A leucine on one of the target's strands sat at the centre of the binding site, with a pair of helix glutamates to one side. The target was a bacterial SDR family NAD(P)-dependent oxidoreductase, possibly one domain of it, and the binder was a nanobody. All structures and binding changes here were computed, not observed.

Target sequence: MNAPSRTAIITGAGSGVGRAAALALHSEGYAVTLAGRREKTLEETATLASSSGERTLVIPTDVTDAGSVRKPV

Starting nanobody: QVQLVESGGALVQPGGSLRLSCAASGFTLRNLQVRWYRQAPGKEREWVAGMNEKYGLISYEDSVKGRFTISRDDARNTVYLQMNSLKPEDTAVYYCNVRDGRHYWGQGTQVTVSS

Numbering runs sequentially along each chain, not by an antibody scheme. Initially, the binder's Gln33 and Leu57 rested against that central leucine, the target's own Leu57. Binder Arg35 and Arg99 formed salt bridges with the target's glutamates, Arg35 with Glu39 and Glu43, and Arg99 with Glu43. Every swap was made in the binder, on the best design so far, called the working design.

## Mutant 1

With glycine 50 changed to aspartate and arginine 99 to asparagine, predicted binding appeared greatly diminished. No reliable pose emerged. In CDR2, Gly50 had grazed target Leu57, an unpromising neighbour for a charge, while asparagine in CDR3 could not replace the salt bridge to target Glu43. Either swap could have been responsible.

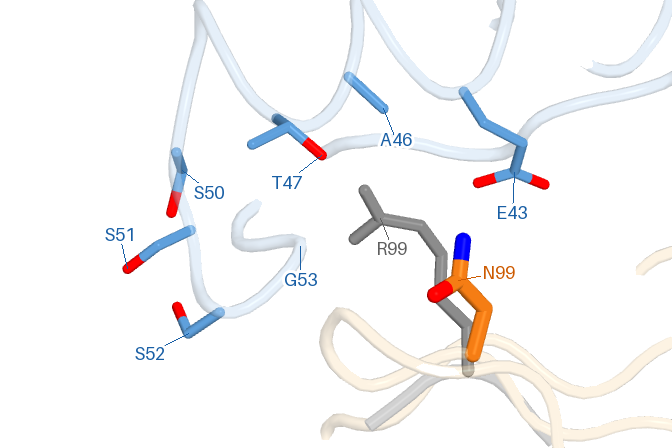
Arginine 99 to asparagine, overlaid on the earlier pose near target Glu43 and Thr47, with the old side chain gray, the new one orange and target residues blue. These views use one predicted model apiece and draw its polar contacts as dashes; only those that persist from model to model count as bonds in the text.

## Mutant 2

Following glutamine 33 to asparagine and arginine 35 to tryptophan, both in CDR1, the target was predicted to be bound about as well as before. Trp35 gave up both salt bridges but packed against target Leu57 and kept the hydrogen bond to the Val58 backbone. Asn33 bonded to the target backbone at Thr56 instead of Val58. Gains and losses may have cancelled, and neither swap was kept.

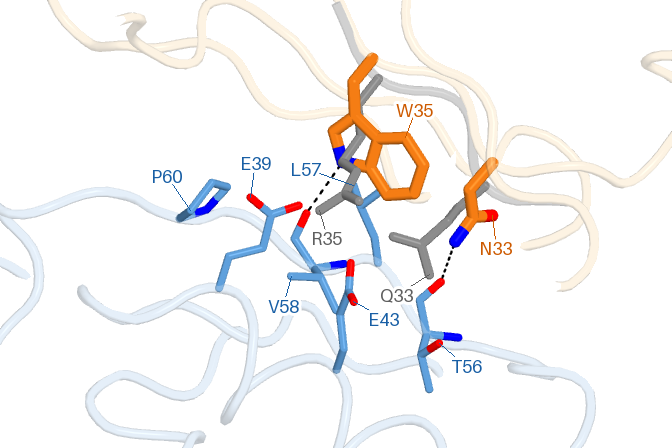
Glutamine 33 to asparagine and arginine 35 to tryptophan, with target Glu39, Glu43 and Thr56 to Val58.

## Mutant 3

The tyrosine 55 to lysine mutant gained predicted strength and became the working design. The CDR2 tyrosine had lain against target Glu54 and Arg55, whereas lysine found no lasting partner. The binder repositioned: Arg35 lost target Glu43 but packed against Ile59 and Pro60, and framework Tyr37 moved its hydrogen bond from target Glu39 to the Pro60 backbone. The benefit probably came from this new seating.

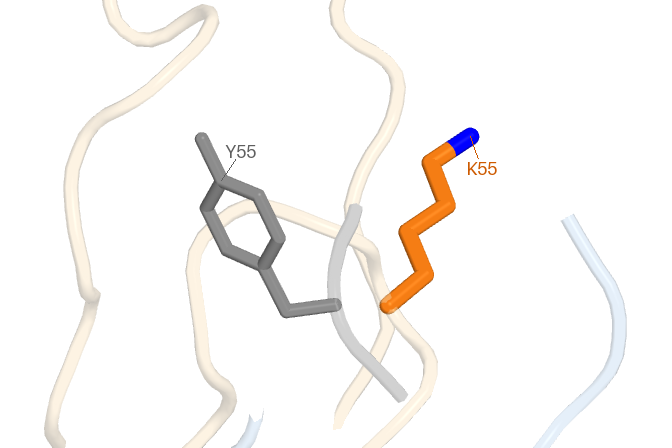
Tyrosine 55 to lysine, with the old binder overlaid on the new pose and no target residue near enough to draw.

## Mutant 4

Glycine 56 to leucine with arginine 99 to tyrosine was a predicted setback. Leu56, in CDR2, reached target Met1. Tyr99 lay against target Glu39 and Glu43 but lacked the salt bridges arginine now made to both, and binder His103 lost its hydrogen bond to Glu39. The missing charge was a plausible cause, though not an isolated one.

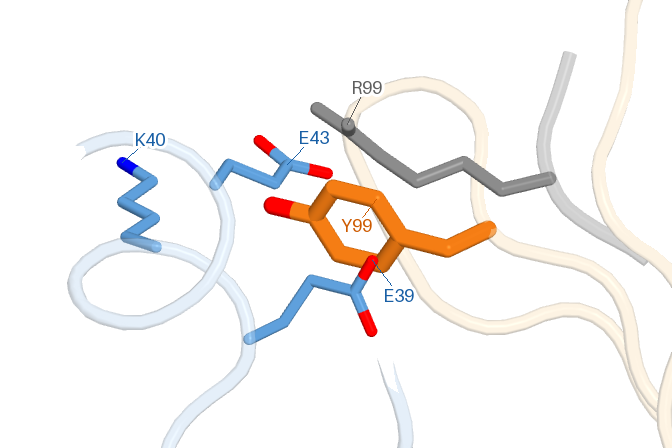
Arginine 99 to tyrosine, with target Glu39, Lys40 and Glu43.

## Mutant 5

For methionine 51 to isoleucine with serine 59 to arginine, both in CDR2, the computed verdict was a large setback. No dependable pose was found. Met51 had only brushed target Leu57, but Ser59 had fitted against target Ile9 and hydrogen-bonded to Thr33, where arginine may have been too large.

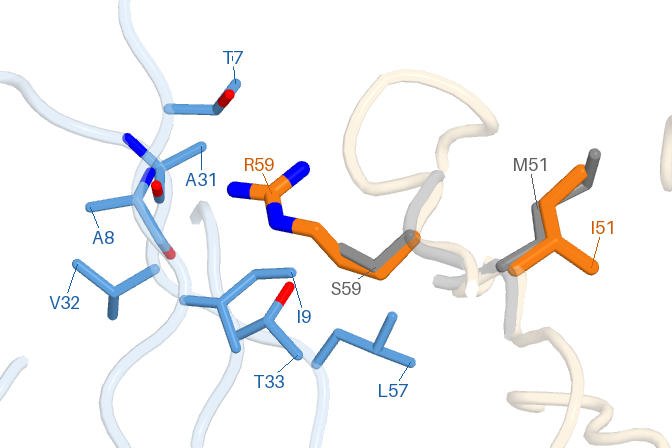
Methionine 51 to isoleucine and serine 59 to arginine, overlaid on the earlier pose near target Ile9, Thr33 and Leu57.

## Mutant 6

In the presence of glycine 50 to leucine alone, modelled binding appeared sharply diminished. The complex had no convincing pose. Glycine had lightly touched target Leu57 and Ile59, and although leucine matched them chemically, there was probably no room for it.

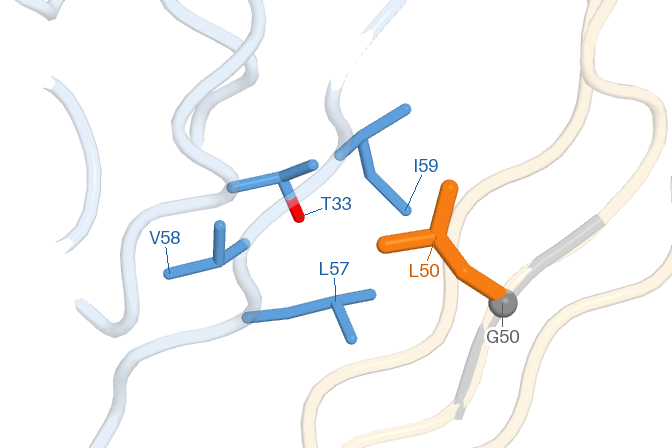
Glycine 50 to leucine, overlaid on the earlier pose near target Leu57, Val58 and Ile59.

## Mutant 7

After arginine 35 to glutamine and leucine 57 to methionine, the target was predicted to be bound less well. Gln35 lost the salt bridge to target Glu39 and the bond to the Val58 backbone. In CDR2, Met57 reached target Arg55 but left Thr7 and Val32, and the pose moved. Both swaps removed contacts, so neither could be singled out.

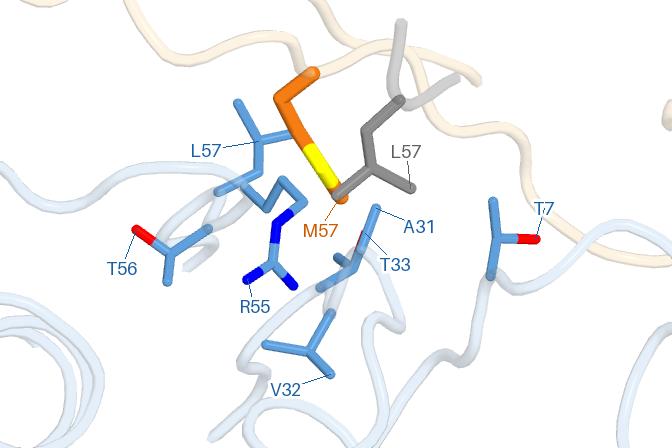
Leucine 57 to methionine, with target Thr7, Ala31, Val32 and Arg55.

## Mutant 8

The mutant combining arginine 35 to lysine and arginine 99 to lysine gained predicted strength and became the working design. Lys99 preserved both salt bridges. Lys35 kept the bond to the target's Val58 backbone and the packing against Ile59, but lost Glu39 and Pro60. The contacts did not explain the gain, though they suggested that a salt bridge from position 35 was dispensable.

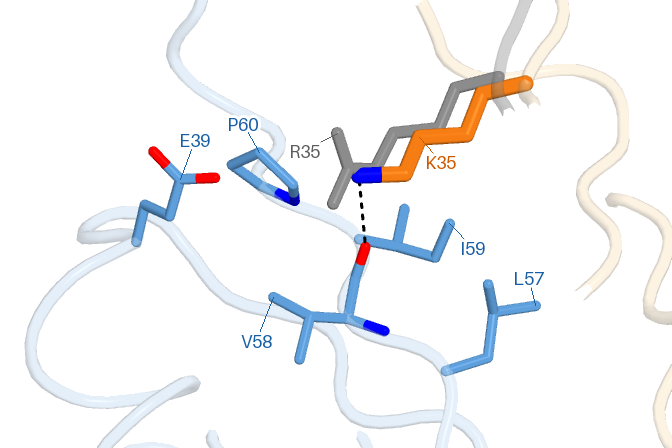
Arginine 35 to lysine, with target Glu39, Val58, Ile59 and Pro60.

## Mutant 9

Glycine 50 to leucine with leucine 57 to tyrosine was a major predicted setback. No credible pose was obtained. Leu50 alone had done the same in mutant 6, so crowding against target Leu57 could account for the result without implicating the tyrosine.

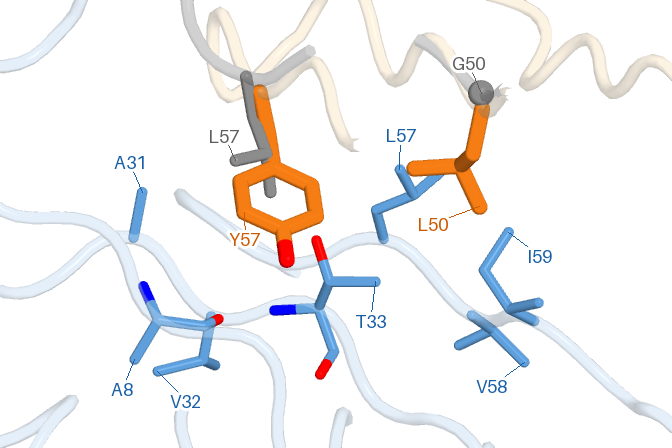
Glycine 50 to leucine and leucine 57 to tyrosine, overlaid on the earlier pose near target Ala31, Thr33 and Leu57.

## Mutant 10

Leucine 57 to tyrosine alone amounted to a computed setback. Tyrosine kept most of the leucine's packing and added hydrogen bonds to target Thr33, but lost Thr56. Binder Asn52 also lost target Leu57, and Ser59 lost target Ile9. The new polar bonds apparently did not compensate for the disturbed packing.

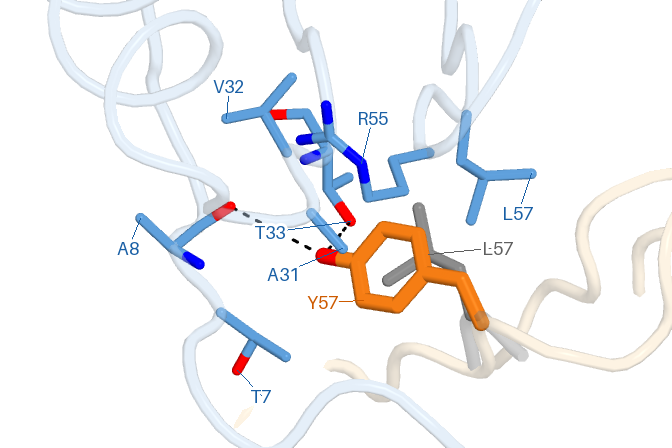
Leucine 57 to tyrosine, with target Thr7, Ala31, Val32, Thr33 and Leu57.

## Mutant 11

With methionine 51 to tyrosine and lysine 54 to histidine, predicted binding appeared much diminished. The pose could not be established. These CDR2 residues had only skimmed target Leu57 and Glu54, respectively, so lost contacts explained little. As in mutant 5, replacing Met51 may have unsettled the loop.

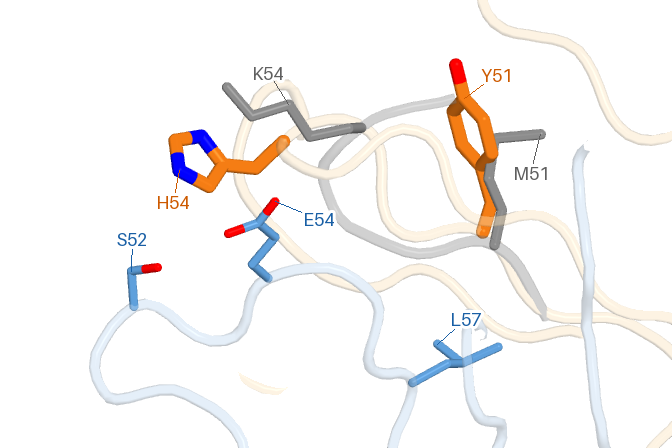
Methionine 51 to tyrosine and lysine 54 to histidine, with target Ser52, Glu54 and Leu57.

## Mutant 12

Following asparagine 52 to lysine and lysine 99 to tyrosine, the target was expected to be bound far worse. No reliable pose remained. In CDR2, a long, charged side chain replaced the compact one against target Leu57, while tyrosine removed the charge facing target Glu39 and Glu43. Either could have been disruptive.

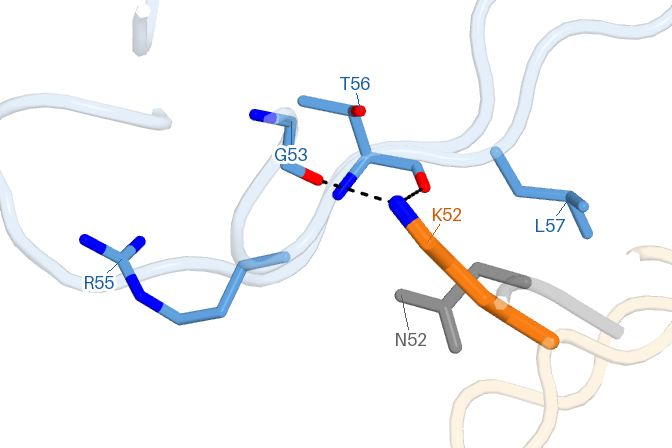
Asparagine 52 to lysine, with target Gly53, Arg55, Thr56 and Leu57.

## Mutant 13

The mutant with glutamine 33 to asparagine and serine 59 to alanine lost predicted strength. Asn33 still touched target Leu57 but made neither of glutamine's bonds to the Thr56 and Val58 backbone. Ala59 lost target Ile9 and the hydrogen bond to Thr33, and binder Lys35 released target Val58. Since Asn33 had been tolerated in mutant 2, the missing serine hydroxyl was a reasonable suspect.

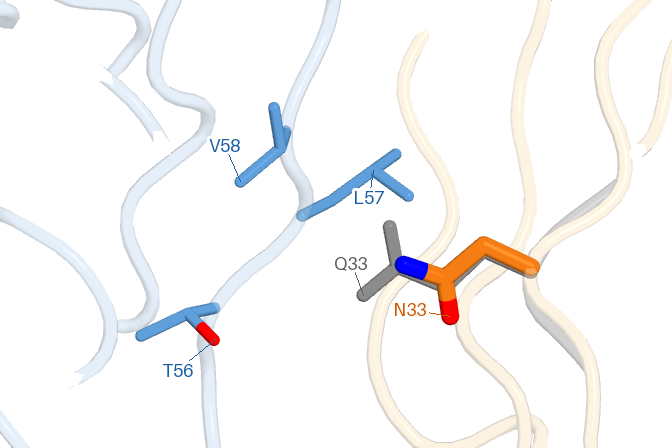
Glutamine 33 to asparagine, with target Thr56, Leu57 and Val58.

## Mutant 14

Lysine 35 to alanine with glycine 50 to serine was a predicted setback. Alanine could reach neither the target's Val58 backbone nor Ile59, and serine merely grazed target Leu57 and Ile59. The binder shifted, and its Leu57 lost target Thr7. A lost anchor, crowding at position 50, or both may have contributed.

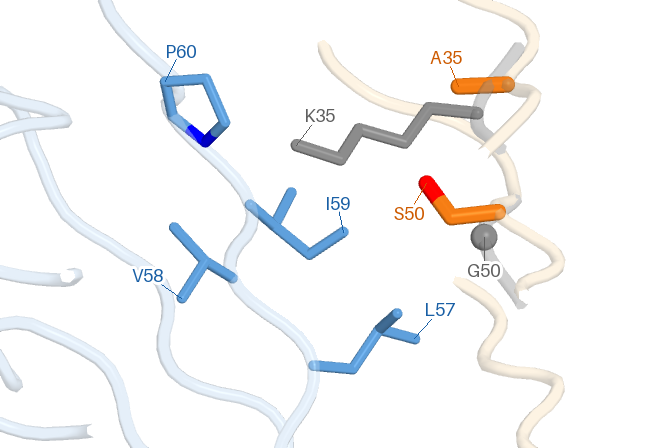
Lysine 35 to alanine and glycine 50 to serine, with target Leu57 to Pro60.

## Mutant 15

For asparagine 52 to aspartate with lysine 99 to phenylalanine, the computed verdict was a severe setback. No trustworthy pose appeared. As in mutant 12, the pair put a charge beside target Leu57 and removed the one facing Glu39 and Glu43, leaving the two effects unseparated.

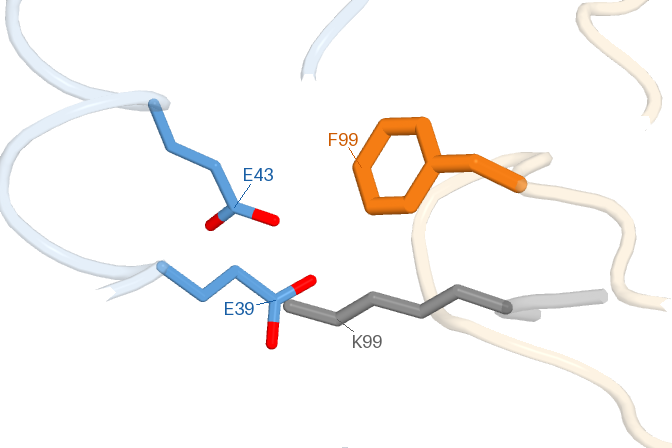
Lysine 99 to phenylalanine, with target Glu39 and Glu43.

## Mutant 16

In the presence of glutamine 33 to alanine and glycine 56 to aspartate, predicted binding appeared enhanced, and this became the working design. Ala33 gave up glutamine's backbone hydrogen bonds. Where glycine had just touched target Pro4, Asp56 packed against Glu54 and Arg55 and bonded to the Arg55 backbone. The pose shifted, bringing binder Lys54 onto target Ser52. A closer fit to this target loop may have driven the gain, but neither swap was tested alone.

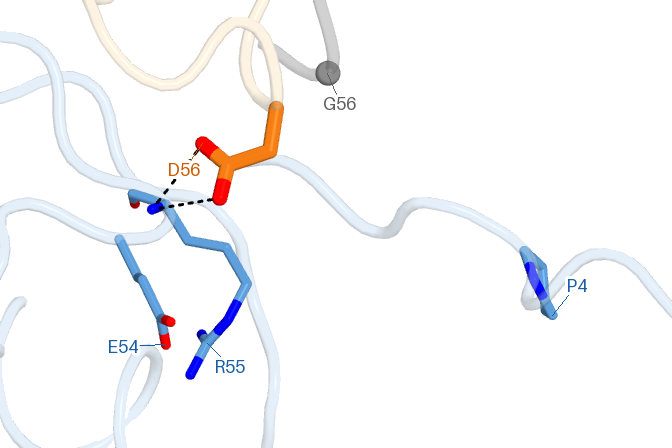
Glycine 56 to aspartate, with target Pro4, Glu54 and Arg55.

## Mutant 17

After aspartate 56 to tyrosine and histidine 103 to lysine, the target was predicted to be bound less well. Tyr56 kept the bond to the target's Arg55 backbone but left Glu54 for Ala3, Pro4 and Ala31. In CDR3, Lys103 turned a hydrogen bond with target Glu39 into a salt bridge. The binder moved, its Asn52 and Lys54 lost target Thr56 and Ser52, and its framework Glu44 approached target Asp62. These losses and the like charges may have outweighed the additions.

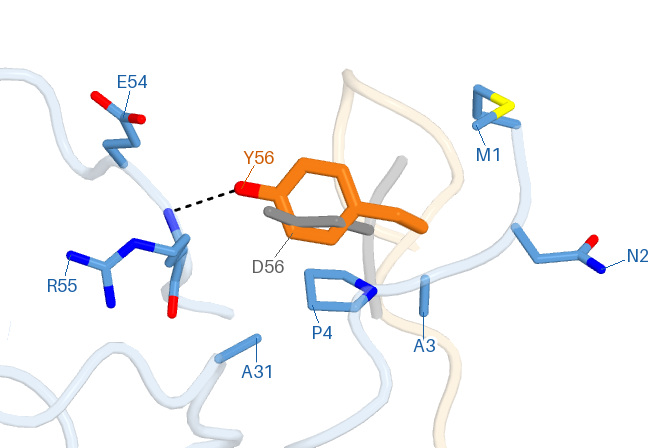
Aspartate 56 to tyrosine, with the old binder overlaid on the new pose near target Ala3, Pro4, Glu54 and Arg55.

## Mutant 18

The lysine 54 to serine mutant lost predicted strength. Lysine had packed against target Ser52, whereas serine only brushed Ser52, Gly53 and Glu54. Reach probably mattered, and perhaps also positive charge near the glutamate.

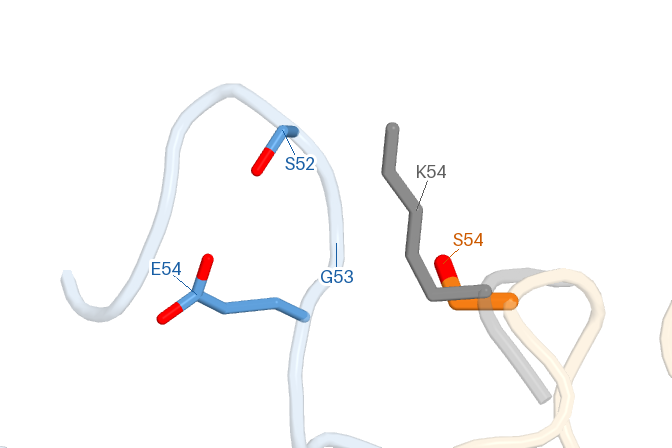
Lysine 54 to serine, with target Ser52, Gly53 and Glu54.

## Mutant 19

Leucine 57 to phenylalanine was a wash in the prediction and was not kept. The ring retained all the leucine's partners and added target Thr33 and Arg55, but binder Asp56 and Ser59 lost their packing against target Glu54 and Thr33, respectively. The larger side chain seemed to gain contact at its neighbours' expense.

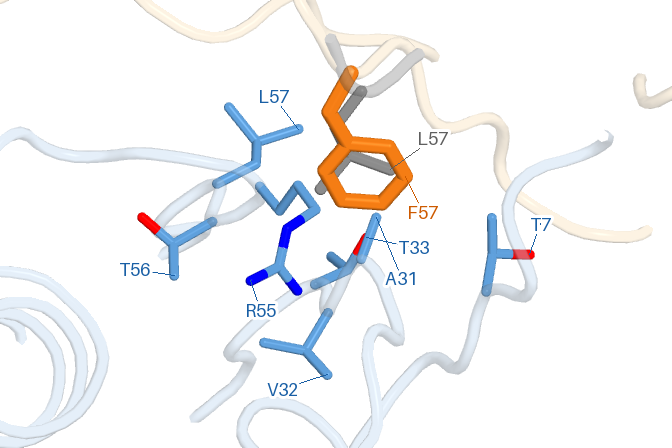
Leucine 57 to phenylalanine, with target Thr7, Ala31, Thr33, Arg55 and Leu57.

## The final design and the target's preferences

Mutant 16 was the best design overall, with a confidently modelled interface and far better predicted binding than the start. It carried Ala33, Lys35, Lys55, Asp56 and Lys99.

Final nanobody: QVQLVESGGALVQPGGSLRLSCAASGFTLRNLAVKWYRQAPGKEREWVAGMNEKKDLISYEDSVKGRFTISRDDARNTVYLQMNSLKPEDTAVYYCNVKDGRHYWGQGTQVTVSS

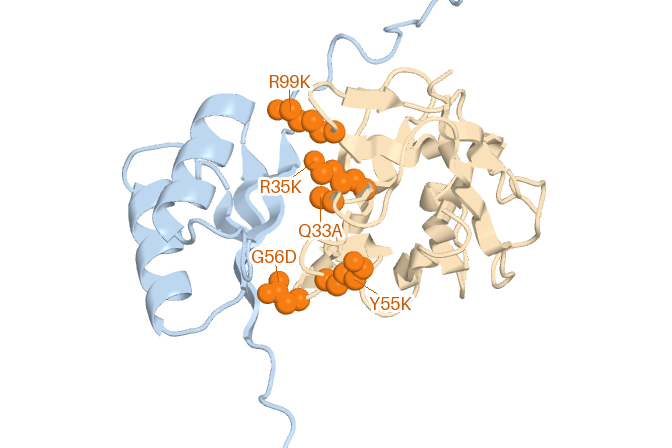
The final complex, with the target pale blue, the binder pale orange and side chains differing from the start as orange spheres.

Along the target's strands, the predictions favored a nonpolar residue at binder position 57, leucine or equally phenylalanine, against target Thr7, Ala31, Val32 and Leu57. They favored a hydrogen-bond donor at 35 that reached the target's Val58 backbone, and a small hydroxyl at 59 for target Thr33. Framework Tyr37 and Trp47, never varied, extended the interface over target Pro60, Ile59 and Ile9.

At the edges, the predictions favored a positive charge at 99 for target Glu39 and Glu43, and Lys54 and Asp56 against the target loop from Ser52 to Arg55. Lysine was preferred to tyrosine at 55, and position 33 could be as small as alanine.

The clearest things to avoid were bulk at 50, where glycine fared best, and tyrosine at 57. Evidence against replacing Met51, charging 52, enlarging or trimming 59, or neutralizing 99 came only from paired swaps, as did the support for Lys35 and Asp56. Overall, the predictions favored a close fit along the target's strands over extra contacts from bulkier side chains.